# A minibinder on a bacterial DUF3800 domain

The starting design was a 69-residue, four-helix minibinder that sat against a bacterial DUF3800 domain-containing protein, mainly through the ends of helices 1 and 3 and the loops after them. Nothing was assayed: all structures and effects on binding were model predictions.

Target sequence: MNIFILDSDIEQCARYHCDQHVGKMILESTQILCTALNKKGFETPYRSTHVKHPCVLWVEASHDNFCWLIKLAYALSDEFNWRFRRDRNHASIAVLQAVENISFDAFGLTPFVQAIPEQYKVPDDPVAAYRAFYCGEKSRFATWTRREKPDWFLPGNKA

Starting binder: SRRRRRIWDRFYEAFQNYPFDEFLAFLERNGADYGEEDIKEEILRRVQQVYDDQDEELLRALREVLARL

A model of the two together, with the target as the first chain:
């Protein structure tokens, strides 16, 4: 379970997700969103999972964080459909539509969590941290269909 | 082969679209297709492209299901 913040721009962040993640992270993001809402007493289509996970805690901390992750999940869906020429949406899109208008306390966008091994963590720079994680751990398999691999993706590098 | 292609097409759709507990249930319901040792090894390899050592409980649950197939 994670939120791969690979760029500060949401559309570019989605484009930087490798083929192995772009579809799966739609589901994972939606489970994070539903788990945060379930913990607040809302009913959602997905059961709670990993209720103490830093990504779940991050979403429940501010409605602005929730809205940010909603936007990323939709951007991932658009990218997923484009890369693989899909003529139907990922199953989680119906769930996003069911929960996207739920509101709770907003405290601004809070610092992103770094749910990655300590060696990749970069204080106050989650984008650099997740890019290093990609380079260090995902280089053995990561591919980008119909996209150039990111210019920062240097296989075998670590932060 | 047509059988192996069907197996991986169904795996892909289940893994991409379903919460992990439902994905595990899918594997159990379809143990006749997913119980062969080379297929189990490939399942684990593909799941580990998304989940890693920080997801130990999830990977342990998968290994337990695969052992029962």
């Amino acid at each position: 379970m994670n939120i791969f913040i690979l760029d500060s721009d949401i559309e570019q962040c989605a484009r930087y997700h490798c083929d192995q993640h772009v579809g799966k992270m739609i589901l994972e993001s939606t489970q994070i969103l539903c788990t945060a809402l379930n913990k607040k007493g809302f009913e959602t289509p997905y059961r709670s999972t990993h209720v103490k996970h830093p990504c779940v805690l991050w979403v429940e901390a501010s409605h602005d964080n929730f809205c940010w992750l909603i936007k990323l999940a939709y951007a991932l869906s658009d990218e997923f459909n484009w890369r693989f020429r899909r003529d139907r949406n990922h199953a989680s899109i119906a769930v996003l539509q069911a929960v996207e208008n739920i509101s709770f306390d907003a405290f601004g966008l809070t610092p992103f969590v770094q749910a990655i091994p300590e060696q990749y963590k970069v204080p106050d720079d989650p984008v650099a941290a997740y890019r290093a994680f990609y380079c260090g751990e995902k280089s053995r398999f990561a591919t980008w269909t119909r996209r150039e691999k990111p210019d920062w993706f240097l296989p075998g590098n670590k932060a | 082969s047509r059988r192996r292609r069907r197996i991986w097409d169904r795996f892909y759709e289940a893994f991409q679209n379903y919460p992990f507990d439902e994905f595990l249930a899918f594997l159990e319901r379809n143990g006749a297709d997913y119980g062969e040792e080379d297929i189990k090894e490939e399942i684990l390899r593909r799941v580990q492209q998304v989940y890693d050592d920080q997801d130990e409980e999830l990977l342990r649950a998968l290994r337990e299901v695969l052992a029962r197939l």

On binder helix 1, Y12 lay against target F80 and E13 paired with target R86, while F15, Q16 and N17 settled around target K24, H90 and A91. Binder P19 rested on target L27 and Y46, and D21 paired with target R47. In a second patch, binder Q49 met target Q20, H21 and F141, V50 and Y51 covered target K24, and D52 paired with target K138. Binder Q54 and D55 hydrogen-bonded to the target backbone at A115 and M1, respectively.

## The helix 1–2 corner and the target's arginines

In trial 1, where E22→D was made, predicted affinity climbed. The glutamate on helix 2 had no lasting partner, whereas aspartate formed a salt bridge with target R47. The shorter side chain presumably held the same charge in a more useful place. This design became the baseline.

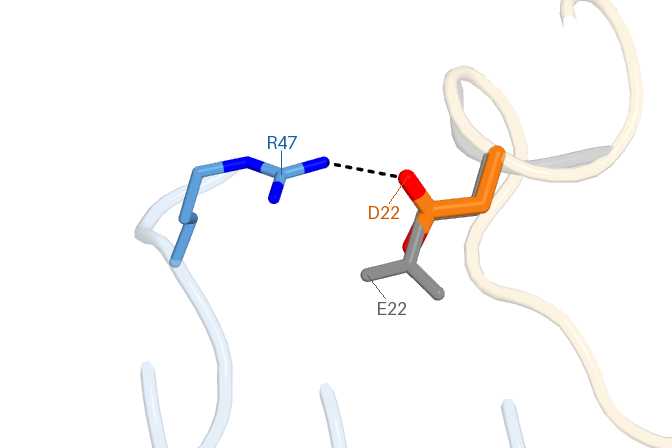
E22→D beside target R47, with the old side chain gray, the new one orange and the target blue. These views use one predicted model apiece and draw its polar contacts as dashes; the text follows the consensus of the predictions, so the two can differ.

For Y18→K in trial 2, the computed binding call was essentially no change, and the baseline stood. Both side chains only grazed target K24 and L27 from the loop, which may explain the tolerance. Binder Q54 lost a hydrogen bond to the target's I116 backbone at no evident cost.

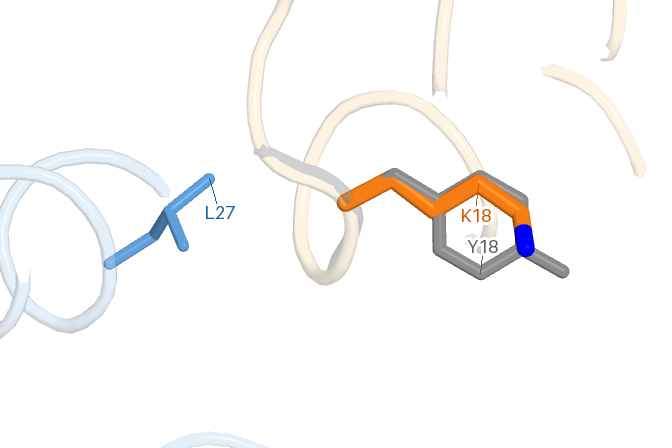
Y18→K beside target L27.

With N17→E + D55→Q in trial 3, modelled affinity fell. Binder E17 gained salt bridges to target R86 and R88, but E13 lost its own to R86, suggesting competition for one arginine. Binder D22 also parted from target R47, and Q55 lacked the aspartate's bond to target M1. Either substitution could have been responsible, and neither was kept.

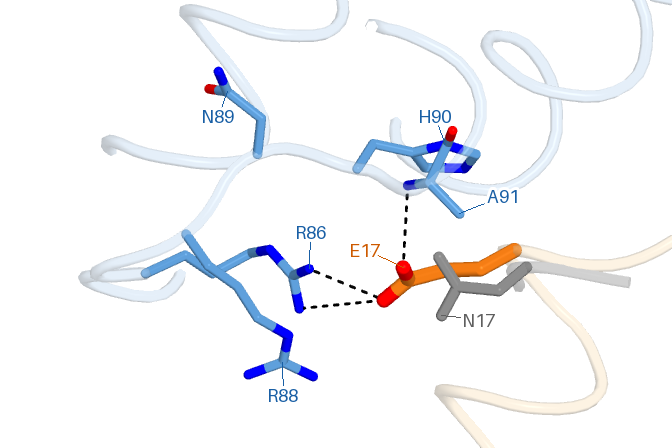
N17→E with target R86, R88, N89, H90 and A91.

In trial 4, N17→Q + D22→A seemed unfavorable to predicted binding. Glutamine kept the bond to the target's A91 backbone and leaned on target H90, while alanine could not pair with target R47. The missing salt bridge was a plausible cause, though not an isolated one.

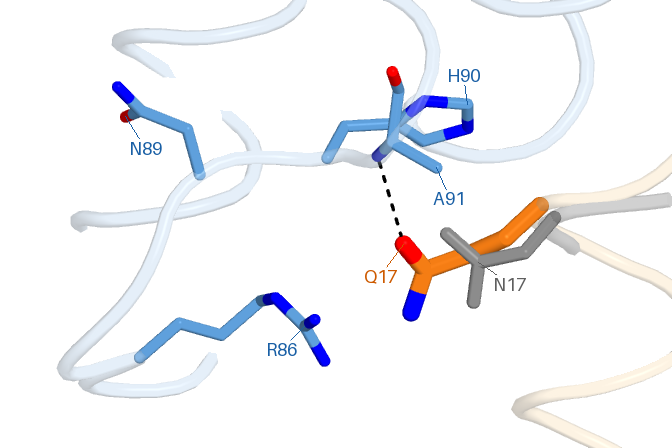
N17→Q with target R86, N89, H90 and A91.

Trial 5, Q16→M + D22→E, was flagged by the model as a possible affinity loss. Methionine still touched target K24 but had no amide to bond with its backbone. Restoring glutamate at binder position 22 undid trial 1 and its bridge to target R47, so methionine's share was unclear.

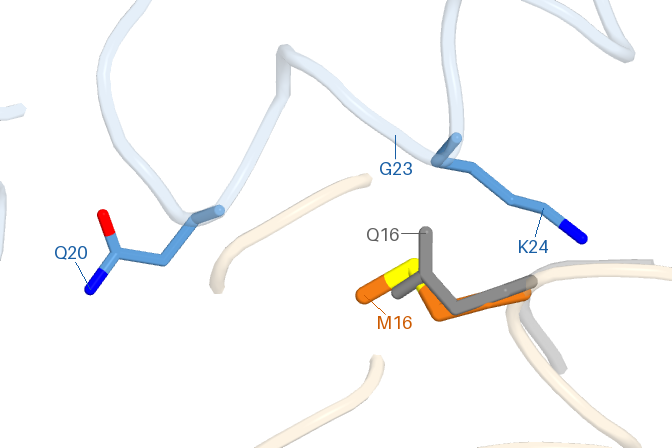
Q16→M with target Q20, G23 and K24.

## Helices 1 and 3 and the surface around target K24

In trial 6, E13→W + D52→K probably impaired binding severely, by the model's reckoning. The two acids had paired with target R86 and K138, and the variant could not be placed reliably. Removing both, and bringing a positive charge toward a lysine, was likely a poor match for these basic sites.

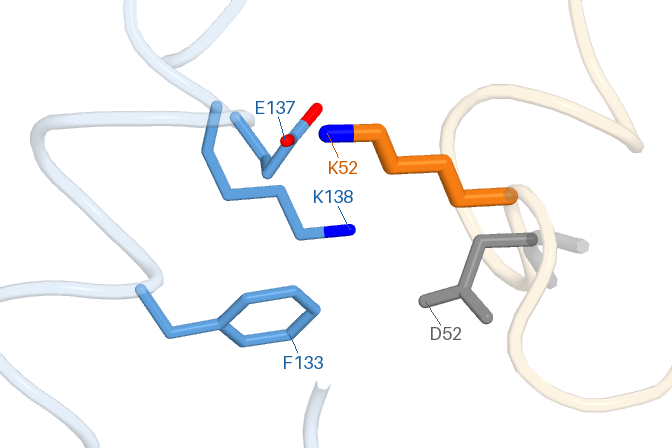
D52→K laid onto the earlier design's pose, with target F133, E137 and K138.

Where D38→G was made, in trial 7, predicted affinity dropped sharply. Neither residue had a stable target contact, yet binder Q16 and Q54 lost their packing against target K24 and P117, respectively. Glycine favors flexibility and may have loosened helix 3.

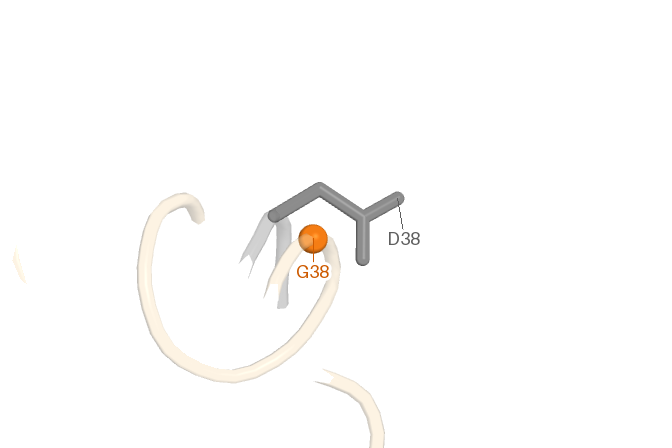
D38→G, with no target residue near enough to draw.

The computed call for Q49→L in trial 8 was a large loss of binding. Glutamine had lain against target Q20 and F141, its backbone bonded to target H21; with leucine, no dependable binding geometry emerged. This end of helix 3 may need glutamine's polarity or its unbranched reach.

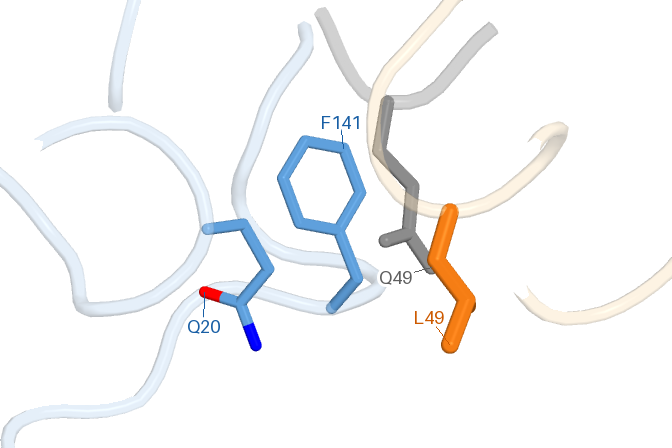
Q49→L with target Q20 and F141.

With N17→M + Q49→L in trial 9, expected affinity fell steeply, and the binder's placement was again uncertain. Methionine lacked the amide with which asparagine had bonded to target A91, but L49 alone had done comparable damage, so M17 could not be judged.

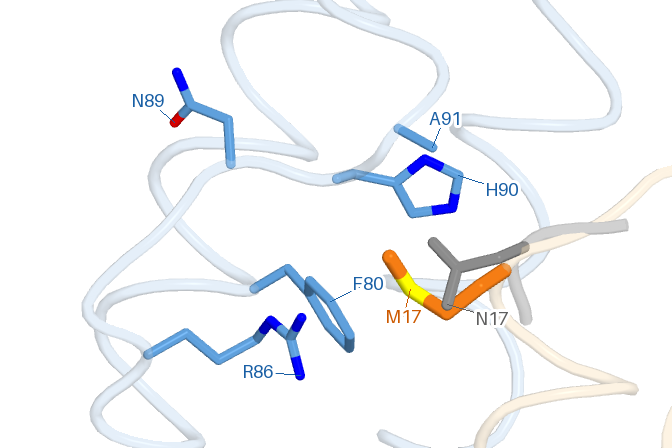
N17→M with target F80, R86, N89, H90 and A91.

In trial 10, Y12→L + Q16→M appeared strongly unfavorable to modelled binding. Tyrosine had only brushed target F80, F84 and R86 in this baseline, and leucine held no contact. Methionine lay against target G23 and K24, again without the bond to K24's backbone. Binder E13 and N17 also let go of target R86 and A91, suggesting that helix 1 had shifted.

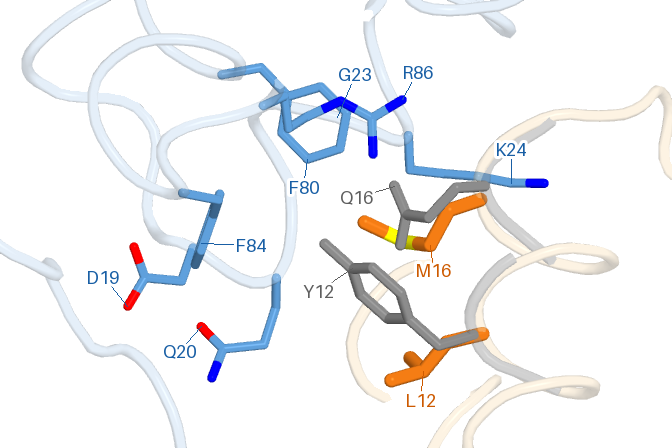
Y12→L + Q16→M with target residues including G23, K24, F80, F84 and R86.

Trial 11, W8→V + E13→D + N17→Q + Y18→K, was flagged as a possible gain in predicted affinity. Binder D13 kept the bridge to target R86, and Q17 kept the bond to target A91 while moving its packing to H90. Binder position 8 stayed off the target and position 18 stayed marginal. Binder Q16 traded target K24 for F80, and Q54 lost its bond to target I116. No single substitution could be credited, and all four joined D22 in the baseline.

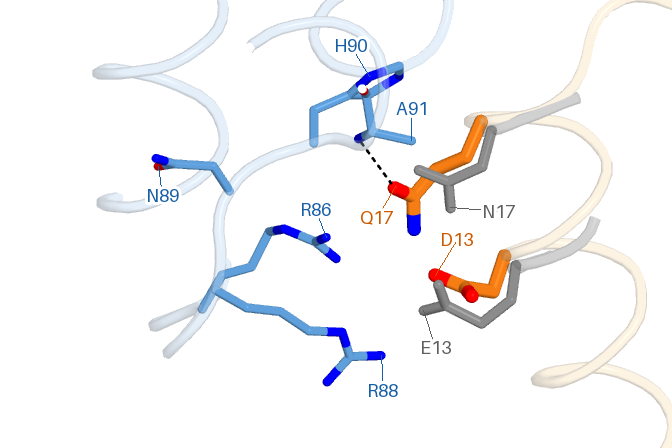
E13→D + N17→Q with target R86, R88, N89, H90 and A91.

In trial 12, F11→L + E64→R probably improved binding, according to the model, and both entered the baseline. Neither position engaged the target before or after, so the effect was presumably indirect. Binder V50 took over from Q49 at target Q20 and H21, while binder Y51 lost a hydrogen bond to target E28 and gained one from its backbone to target K138.

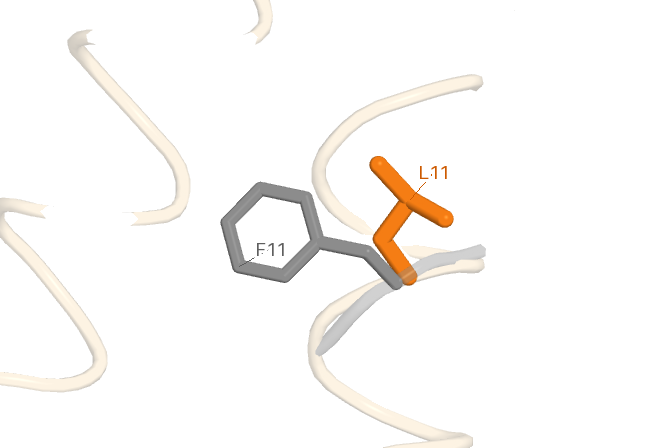
F11→L, with no target residue within drawing range.

## The helix 3–4 loop, the rim and helix 1

Where L58→E was made, in trial 13, predicted affinity was roughly preserved, and the baseline kept leucine. Glutamate gave this unengaged helix 4 position a hydrogen bond to target H50. Binder D55, however, came near the like-charged target E28, perhaps offsetting it.

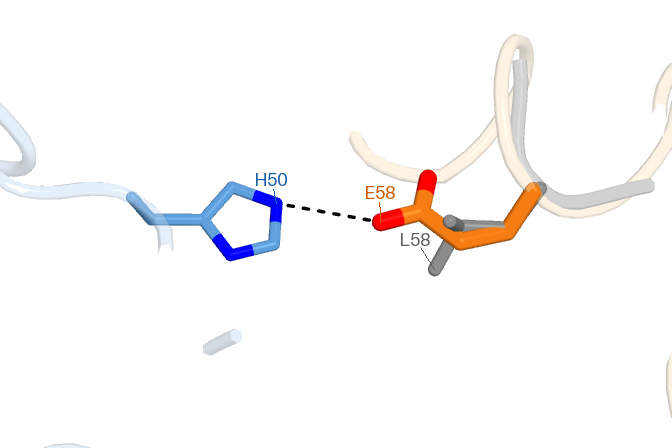
L58→E beside target H50.

The modelled binding call for Q17→E + D55→N in trial 14 was a loss. Glutamate bridged to target R86 and R88 but gave up the bond to target A91, and asparagine lost the bond to target M1. Binder Y51 and D52 also released target K138 and F133. As in trial 3, new salt bridges did not carry the pair.

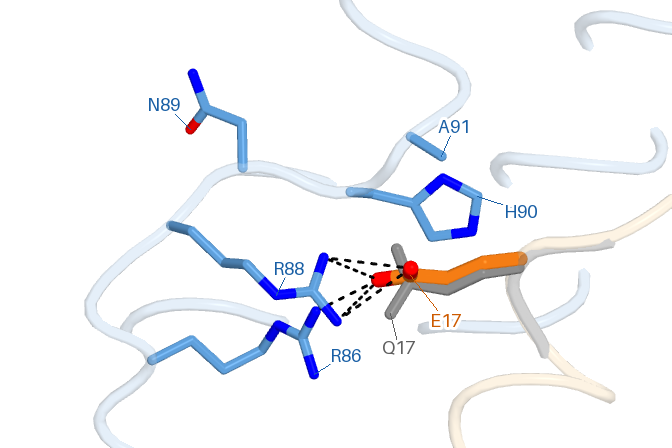
Q17→E with target R86, R88, N89, H90 and A91.

With R4→Q + Q54→D in trial 15, computed affinity fell. Binder position 4 stayed clear of the target, while aspartate lost glutamine's bonds to target H53 and A115. The backbone bonds from binder V50 and Y51 to target H21 and K138 also went, although binder D52 regained its bridge to that lysine.

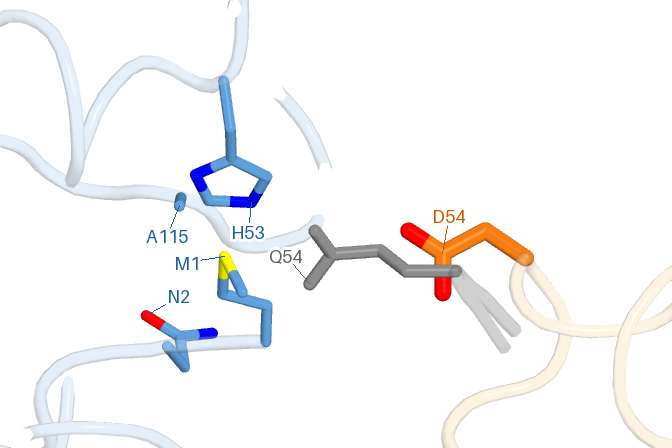
Q54→D with target M1, N2, H53 and A115.

In trial 16, F15→Y seemed unfavorable to predicted binding. Both residues lay against target K24 and bonded to it through their backbone, and binder Q16 gained contact with target G23. The contacts did not explain the cost of the added hydroxyl.

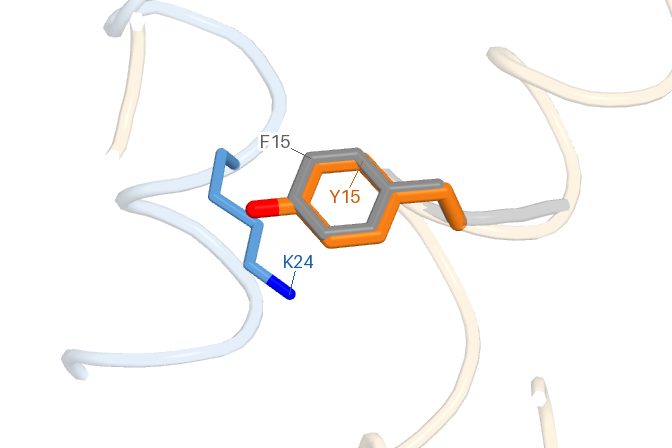
F15→Y beside target K24.

Trial 17, G31→A + Q54→D, was flagged as a possible loss of modelled affinity. Binder position 31 remained unengaged. This time aspartate bonded to target H53 and M1 but still missed A115. Binder V50 and Y51 again lost their backbone bonds, and Y51 left target K24.

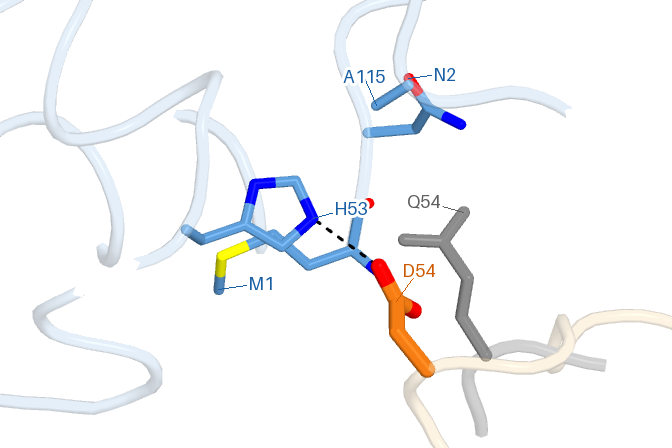
Q54→D among target M1, N2, H53 and A115.

In trial 18, E36→D + D38→G + I43→L + Q54→D probably impaired binding, as computed. The first three positions had no stable target contact, and D54 only skimmed target M1 and H53. Binder V50 and Y51 suffered the same losses as in trial 17. The recurrence suggested that the shorter, charged D54 unsettled the loop, though it was never tried alone and G38 had been harmful by itself.

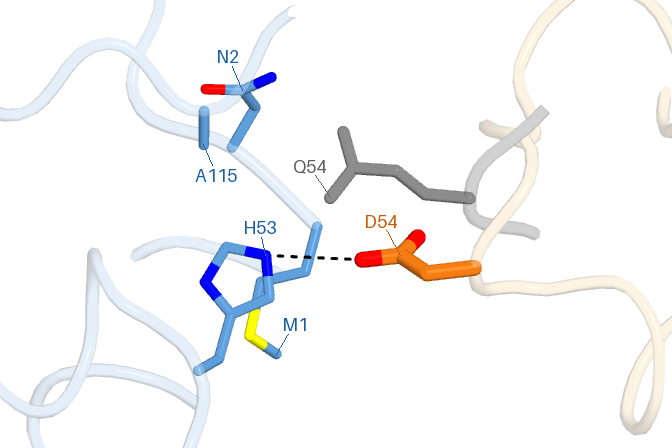
Q54→D shown with target M1, N2, H53 and A115.

Where Q17→I + D55→H was made, in trial 19, predicted affinity dropped sharply. Isoleucine rested on target H90 and A91 but could not supply glutamine's hydrogen bond. Histidine kept the bond to target M1, yet binder Y51 and D52 lost target K138 and F133. The two substitutions' effects could not be separated.

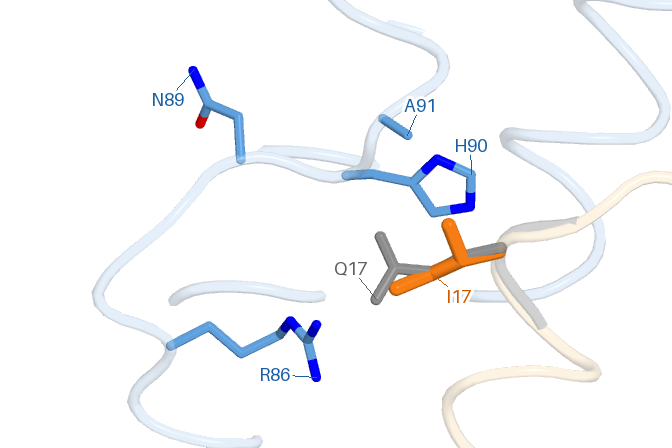
Q17→I with target R86, N89, H90 and A91.

## The whole interface

The best design was the baseline from trial 12, carrying W8→V + F11→L + E13→D + N17→Q + Y18→K + E22→D + E64→R. It was predicted to bind far better than the start, with a confidently modelled interface.

Final binder: SRRRRRIVDRLYDAFQQKPFDDFLAFLERNGADYGEEDIKEEILRRVQQVYDDQDEELLRALRRVLARL

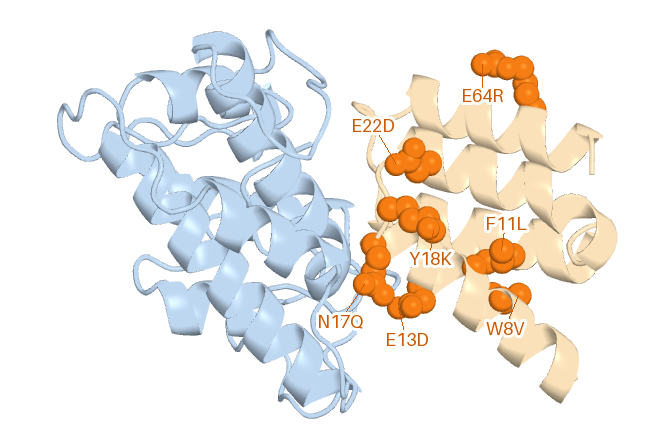
The final complex, with the target pale blue, the binder pale orange and side chains that differ from the start as orange spheres.

The predictions favored acids facing the target's arginines: aspartate at binder position 22 for target R47, and an acid at 13 for target R86. Between them they favored binder F15, rather than tyrosine, on target K24, and amides at 16 and 17 beside target F80, H90 and A91. Binder P19, never varied, covered target L27 and Y46.

In the second patch they favored binder Q49 against target F141, Q54 reaching target H53 and A115, and D55 at target M1, with the binder's V50 and Y51 backbones bonded to target H21 and K138 and D52 against target F133. Binder positions 18 and 58 tolerated the charged residues tried.

They argued strongly against leucine at binder position 49 and glycine at 38. On evidence from combinations only, they also disfavored aspartate at 54, hydrophobic residues at 16 or 17, replacing D55, and removing the acids at 13 and 52 together.